Side-chain requirements for a minibinder against ZapA

The target is the cell division protein ZapA from Rhodobacterales. Its site is largely helical, with nonpolar and charged stretches beside a short loop. The binder is an 80-residue helical minibinder that meets this site through its second and third helices. All structures here are models, and all effects on binding are computed from them rather than measured.

Target sequence: MPNVTVTIGGRSFDVACEAGQESFLRYAADQLDQEAQALLGQTGRIPEATMLLMAGLMLADRTGRAEERITTLQHEIEALKEEVTNLRNQPAPAPEKVEVVKEVEVEVVREVVPPSVQQALADLAERAEYLAHQIAAKAGTAE

Starting binder: SRFEEIEKAIDELVKAAASGGFSEEENILVILLQIVRKKYREVEASGSDSEAAQRRRDLLIAMMIILLEMLDEAQAKRNN

Predicted structure:
């Protein structure tokens, strides 16, 4: 099994890991090091065992907080999707004009949609995609 | 509550540390206690009753207990 050297709180550790998992181990060690560095910034120096224990527990707390944030963002995404659906189902202006709008492959435009409403729907869809991207970035960020 | 007992213990330790009778290790542990207590107060202030918030409260209380035990051990060593 290959050994990987990682740095946590200014200290080096040699860790055995399965071949092919070195980058995952380095990612995990970096997350732990971030917590360790935050503690050291407030205390100065910390005994190694205490540093590792507290950094690990702080990382566990951060994970719990991230889970709460993801749930909140998922609820916001569902609410925005519902609003987009409601706007797309608005009645056509009765006497003015009925026009079939060509479908856009990325966005579905219902028939008889005025240009200003079409733009608002596109803006809402972009905002929903932006929120989804933020969730994916936070959940999947290596660093 | 469990946190109220811990809070009282931390207040006494902060006063004792300010009096200047603590070793470097003991002072570090008091600072860590204050950091964790602050996070616990933030979770309490949110008012959330979710399972995730409860897990966070339980974890933060456990961390304060661990630090208190480490501090007690450090004091026992110094008094030897």
């Amino acid at each position: 099994m290959p050994n990987v050297t990682v740095t946590i709180g200014g200290r080096s550790f040699d860790v055995a890991c399965e071949a092919g998992q070195e980058s995952f181990l380095r990612y995990a060690a970096d997350q732990l090091d971030q917590e360790a560095q935050a503690l050291l910034g407030q205390t100065g120096r910390i005994p190694e065992a205490t540093m590792l224990l507290m950094a690990g527990l702080m990382l566990a707390d951060r994970t719990g907080r991230a889970e709460e944030r993801i749930t909140t963002l998922q609820h916001e995404i569902e609410a925005l999707k519902e609003e987009v659906t409601n706007l797309r189902n608005q009645p056509a202006p009765a006497p003015e004009k009925v026009e079939v709008v060509k479908e856009v492959e990325v966005e579905v435009v219902r028939e008889v949609v005025p240009p200003s409403v079409q733009q608002a729907l596109a803006d809402l869809a972009e905002r929903a995609e932006y929120l989804a991207h933020q969730i994916a970035a936070k959940a999947g960020t290596a660093e | 509550s469990r946190f109220e007992e811990i809070e009282k213990a931390i207040d006494e330790l902060v006063k004792a540390a300010a009096s200047g009778g603590f070793s470097e290790e003991e002072n570090i542990l008091v600072i860590l206690l204050q950091i964790v207590r602050k996070k616990y107060r933030e979770v309490e202030a949110s008012g959330s009753d979710s399972e995730a918030a409860q897990r966070r409260r339980d974890l933060l209380i456990a961390m304060m207990i661990i630090l208190l035990e480490m501090l007690d051990e450090a004091q026992a060593k110094r008094n030897n």

Mutations always refer to the binder, and each variant is built on, and compared with, the best design so far.

(1) Against the starting design, E24Q, S50Q and L60Q are predicted to leave a far poorer binder. Originally, binder E24 forms a salt bridge with target R45, S50 grazes target E68, and L60 rests on target D61. The variant cannot be placed reliably, so its contacts are unknown, although neutral glutamine cannot preserve the salt bridge.

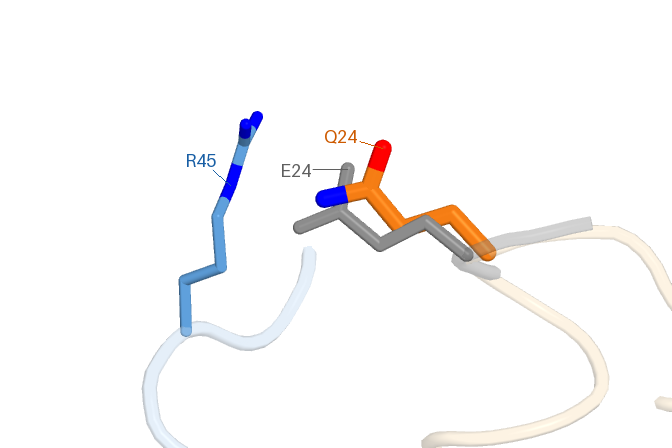
E24Q near target R45, with the variant laid onto the earlier pose (old side chain gray, new orange, target blue). The close-ups each come from a single predicted structure, whose polar contacts are dashed; the description keeps to bonds found in a majority of the models.

(2) All told, the E24H, L67M variant is modelled to bind much more weakly. Histidine only brushes target R45, while methionine keeps leucine's contact with target M54. The lost charge pair is a plausible cause, but the binder also shifts, and its M63 leaves target M54.

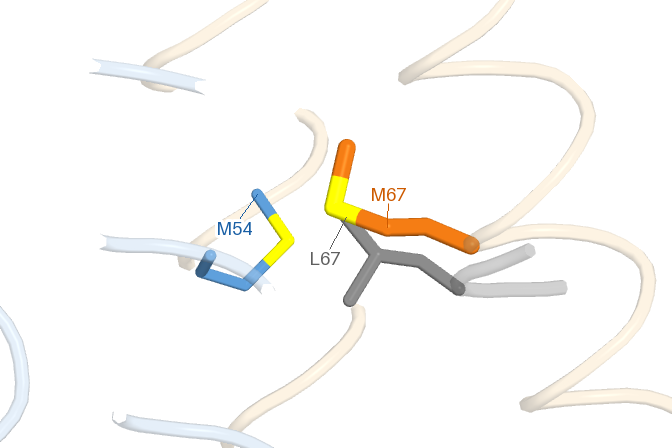
L67M beside target M54.

(3) The binder bearing A62G and D72A is expected to engage the target about as tightly as the starting design. Neither position makes lasting contact before or after, which probably explains the tolerance. The starting design is retained.

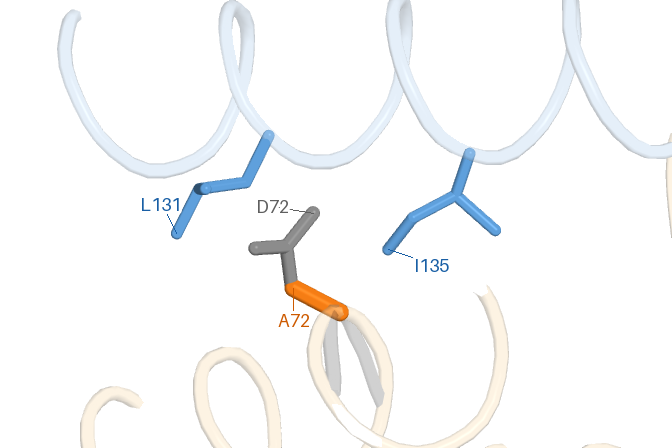
D72A with target L131 and I135, the old binder laid onto the new pose.

(4) When L13S, E25D and A52I are introduced, predicted binding improves, and all three are carried forward. The binder shifts, and D25 gains a salt bridge with target R45 that E25 lacked. Where alanine reached only target E68, the larger I52 also lies against target G64 and E67, plausibly exploiting the room beside glycine. Position 13 stays out of contact. The individual contributions cannot be separated.

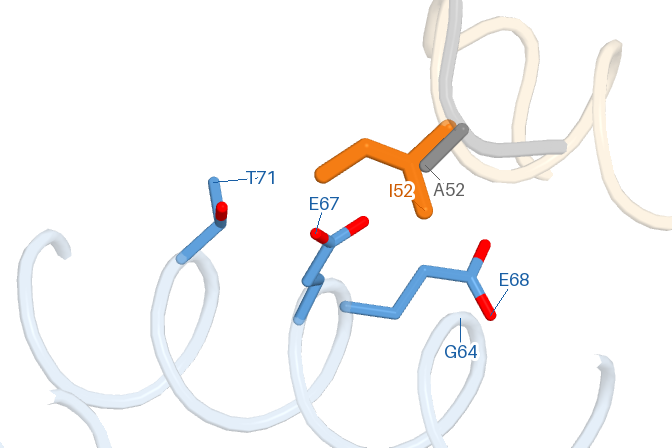
A52I among target G64, E67, E68 and T71.

(5) With L32R and R55L, affinity will probably fall sharply, and no dependable binding geometry emerges. Binder L32 had nestled among target L39, T43 and I46, while R55 paired with target E67. Putting charge into a largely nonpolar patch and removing a salt bridge could each be costly.

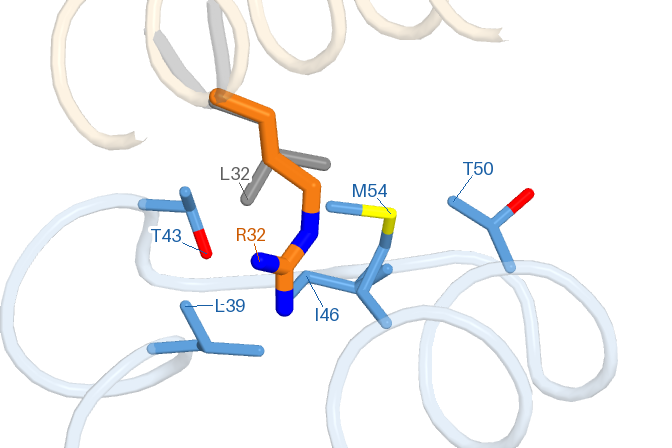
L32R near target L39, T43 and I46, the variant laid onto the earlier pose.

(6) Put simply, V36T, A53R and R56D make the modelled binder stick far less tightly, and its placement becomes uncertain. Binder V36 and A53 had only marginal contacts, whereas R56 formed salt bridges with target D61 and E68. Aspartate would face those acids with a like charge, making repulsion a likely contributor.

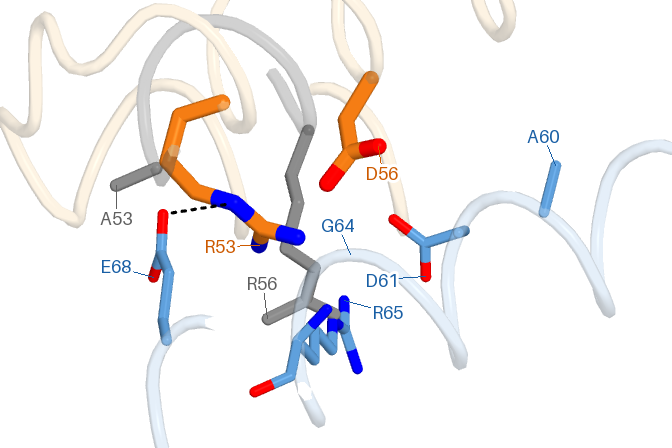
R56D and A53R near target D61, G64, R65 and E68.

(7) Against the best design so far, L32Y and I35T are predicted to leave a much poorer binder. Tyrosine reaches further than leucine, hydrogen-bonding to target T43 and the backbone of target L39. Threonine hydrogen-bonds to target Q42 but gives up isoleucine's contact with target L39, and binder I28 loses target I46. The new bonds apparently cannot replace well-fitted aliphatic packing.

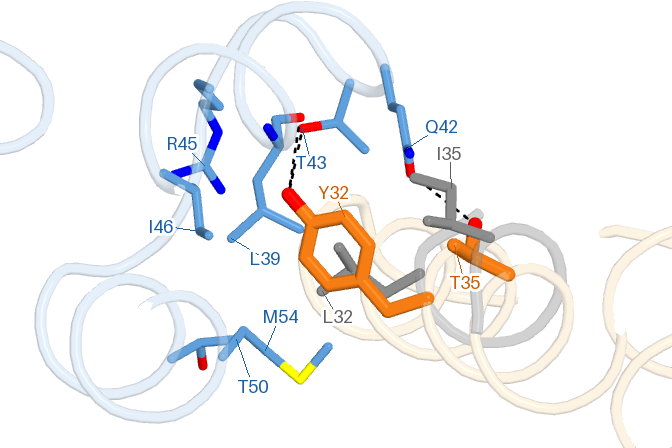
L32Y and I35T among target L39, Q42, T43 and I46.

(8) Overall, the E24A, R55I variant is computed to bind far more weakly. The salt bridges from these positions to target R45 and E67 both disappear, and neither replacement holds any contact. New hydrogen bonds from binder S48 and S50 to target E68 seem insufficient compensation.

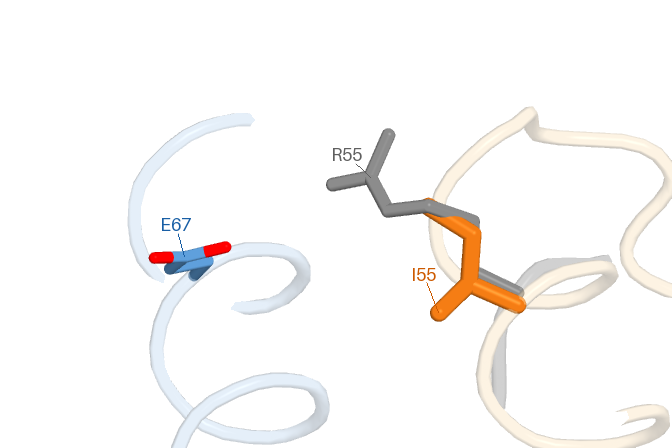
R55I beside target E67.

(9) The binder bearing L29Q and R55Q is expected to engage the target less tightly than the best design so far. Position 29 skims target T50 with either side chain, but Q55 loses arginine's salt bridge to target E67. This suggests that polarity alone does not substitute for arginine's charge and reach.

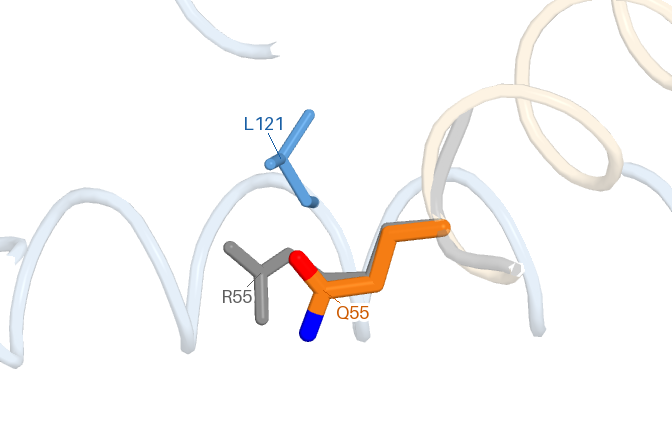
R55Q with target L121, the old binder laid onto the new pose.

(10) When K15A and I31T are introduced, predicted binding is essentially unchanged, and neither is adopted. Position 15 lies away from the target, and threonine, β-branched like isoleucine, keeps the contact with target T43. A smaller side chain therefore seems adequate at position 31.

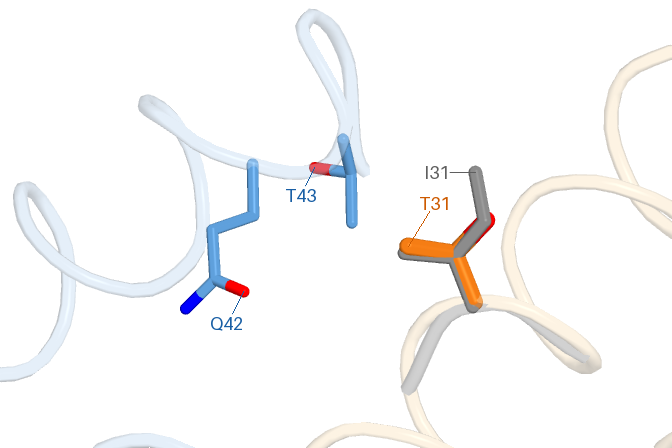
I31T beside target Q42 and T43.

(11) With A9K, G21E and E51P, affinity will probably stay about the same. None of these positions holds onto the target in either form, consistent with their tolerating new charges and a proline. The mutations are not kept.

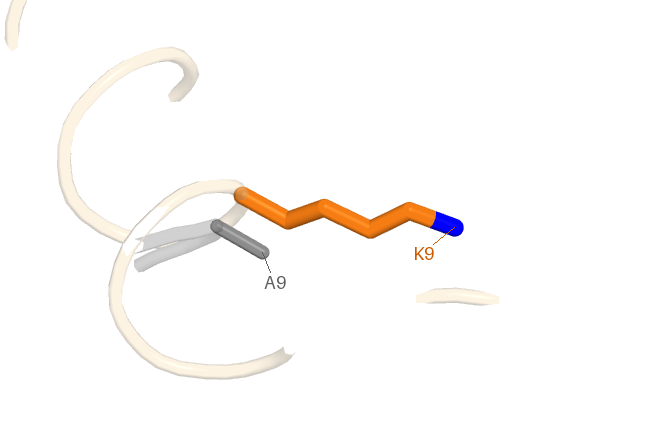
A9K, with no target residue close enough to be drawn.

(12) In short, V36I and L60H make the modelled binder stick more tightly, and both are carried forward. Leucine at 60 had by now only grazed target D61, whereas histidine lies against it and forms a hydrogen bond, a better match for a carboxylate. I36 remains marginal, near target M58, so histidine is the likelier contributor, although it is not tested alone. Binder M63 loses target M54 here too, so that contact appears dispensable.

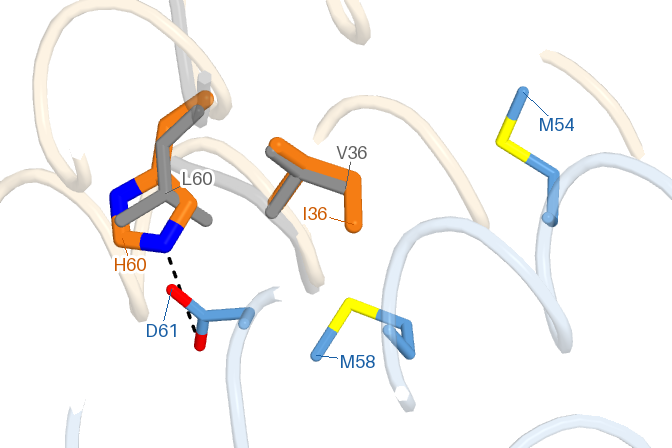
L60H and V36I with target M54, M58 and D61.

(13) Against the best design so far, I31N, I35N and K39N are predicted to leave a far poorer binder. Position 31 loses target T43, position 39 loses target M58, and N35 trades packing against target L39 and Q42 for a hydrogen bond to the latter. Both salt bridges to target R45 also vanish, suggesting that short polar side chains unseat the second helix.

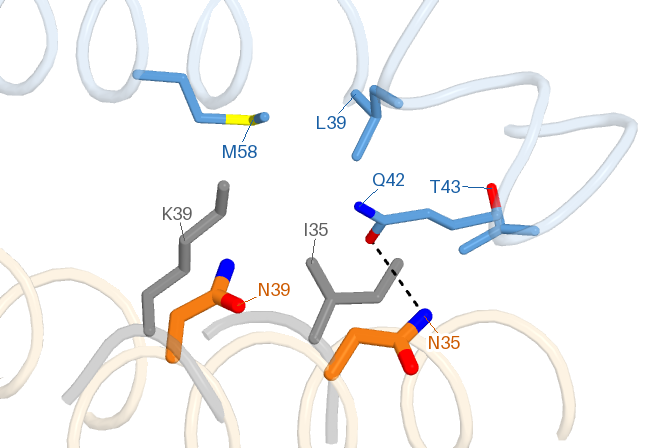
I35N and K39N near target L39, Q42, T43 and M58.

(14) Taken together, L32D and I35F give much weaker computed binding. Aspartate keeps only target L39 of leucine's partners, placing a charge beside a hydrophobic residue. Phenylalanine moves from target L39 and Q42 to target A38 and M58, and neighboring binder residues lose contacts. Both charge and bulk may disturb the fit.

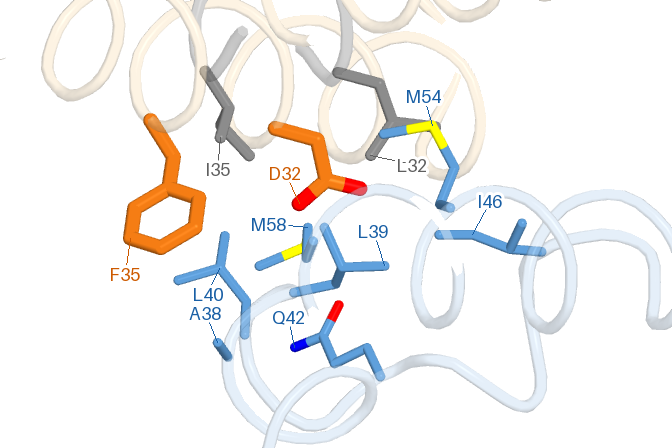
L32D and I35F near target A38, L39, Q42, I46 and M58.

(15) The binder bearing I52T, L59S and M70D is expected to engage the target less tightly than the best design so far. Threonine gains a hydrogen bond to target E67 but loses target E68, serine abandons leucine's contact with target A60 and D61, and position 70 remains peripheral. Binder L32 and I35 also leave target L39, so diminished nonpolar packing may explain the decline.

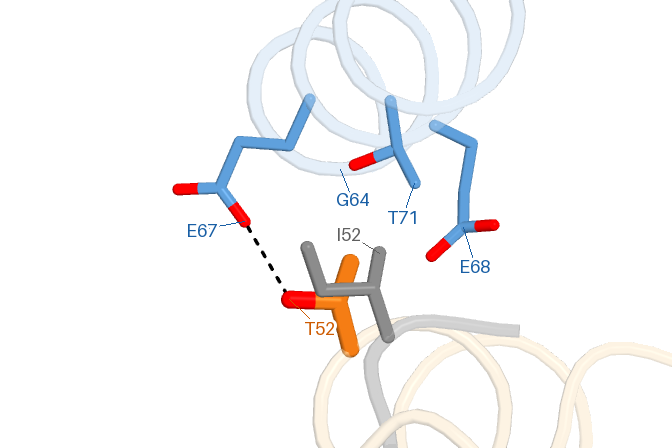
I52T among target G64, E67, E68 and T71.

(16) When L29P and L32F are introduced, predicted binding is greatly weakened. Phenylalanine keeps leucine's partners and adds target M54, while position 29 loses its faint contact with target T50. Binder D25 and I28 both disengage from target R45. Proline may distort the second helix, or the larger ring may displace it.

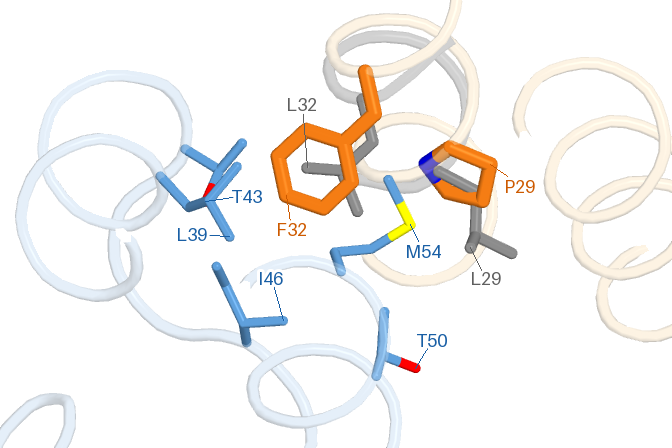
L32F and L29P near target L39, T43, I46, T50 and M54.

The best design overall is variant 12, which carries L13S, E25D, V36I, A52I and L60H. It has a confidently modelled interface and is predicted to bind better than the starting design.

Final binder: SRFEEIEKAIDESVKAAASGGFSEDENILVILLQIIRKKYREVEASGSDSEIAQRRRDLHIAMMIILLEMLDEAQAKRNN

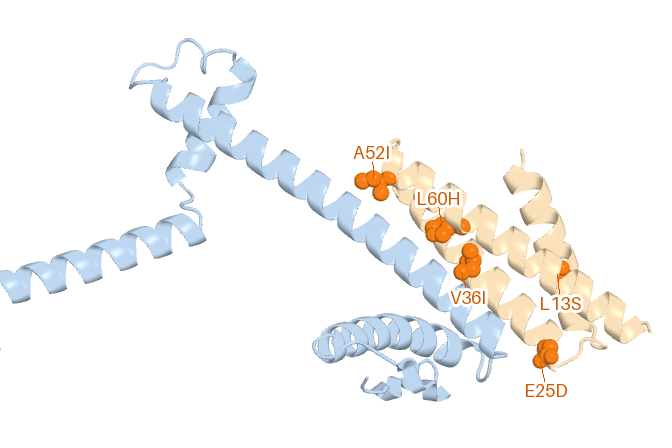
The final complex, with the target pale blue, the binder pale orange and side chains that differ from the start as orange spheres.

The predictions favor aliphatic packing flanked by complementary charges, though every inference rests on combined mutations. On the binder's second helix, acidic residues at 24 and 25 pair with target R45, while I28, L32 and I35 cover the patch around target L39, T43 and I46. Position 31 accepts isoleucine or threonine. On the third helix, the models favor isoleucine at 52 near target G64, leucine at 59 against target A60, and histidine at 60 for target D61. They also favor arginine at 55 and 56, facing the target's acidic stretch, although the bridge from 55 is not evident in the final model. Binder M63 and L67 cover target L57, M58 and M54.

The predictions disfavor removing the charges at 24, 55 or 56, placing charged or aromatic residues at 32, placing polar or aromatic residues at 35, and probably putting proline within the second helix. Extra hydrogen bonds do not appear to repay lost nonpolar fit.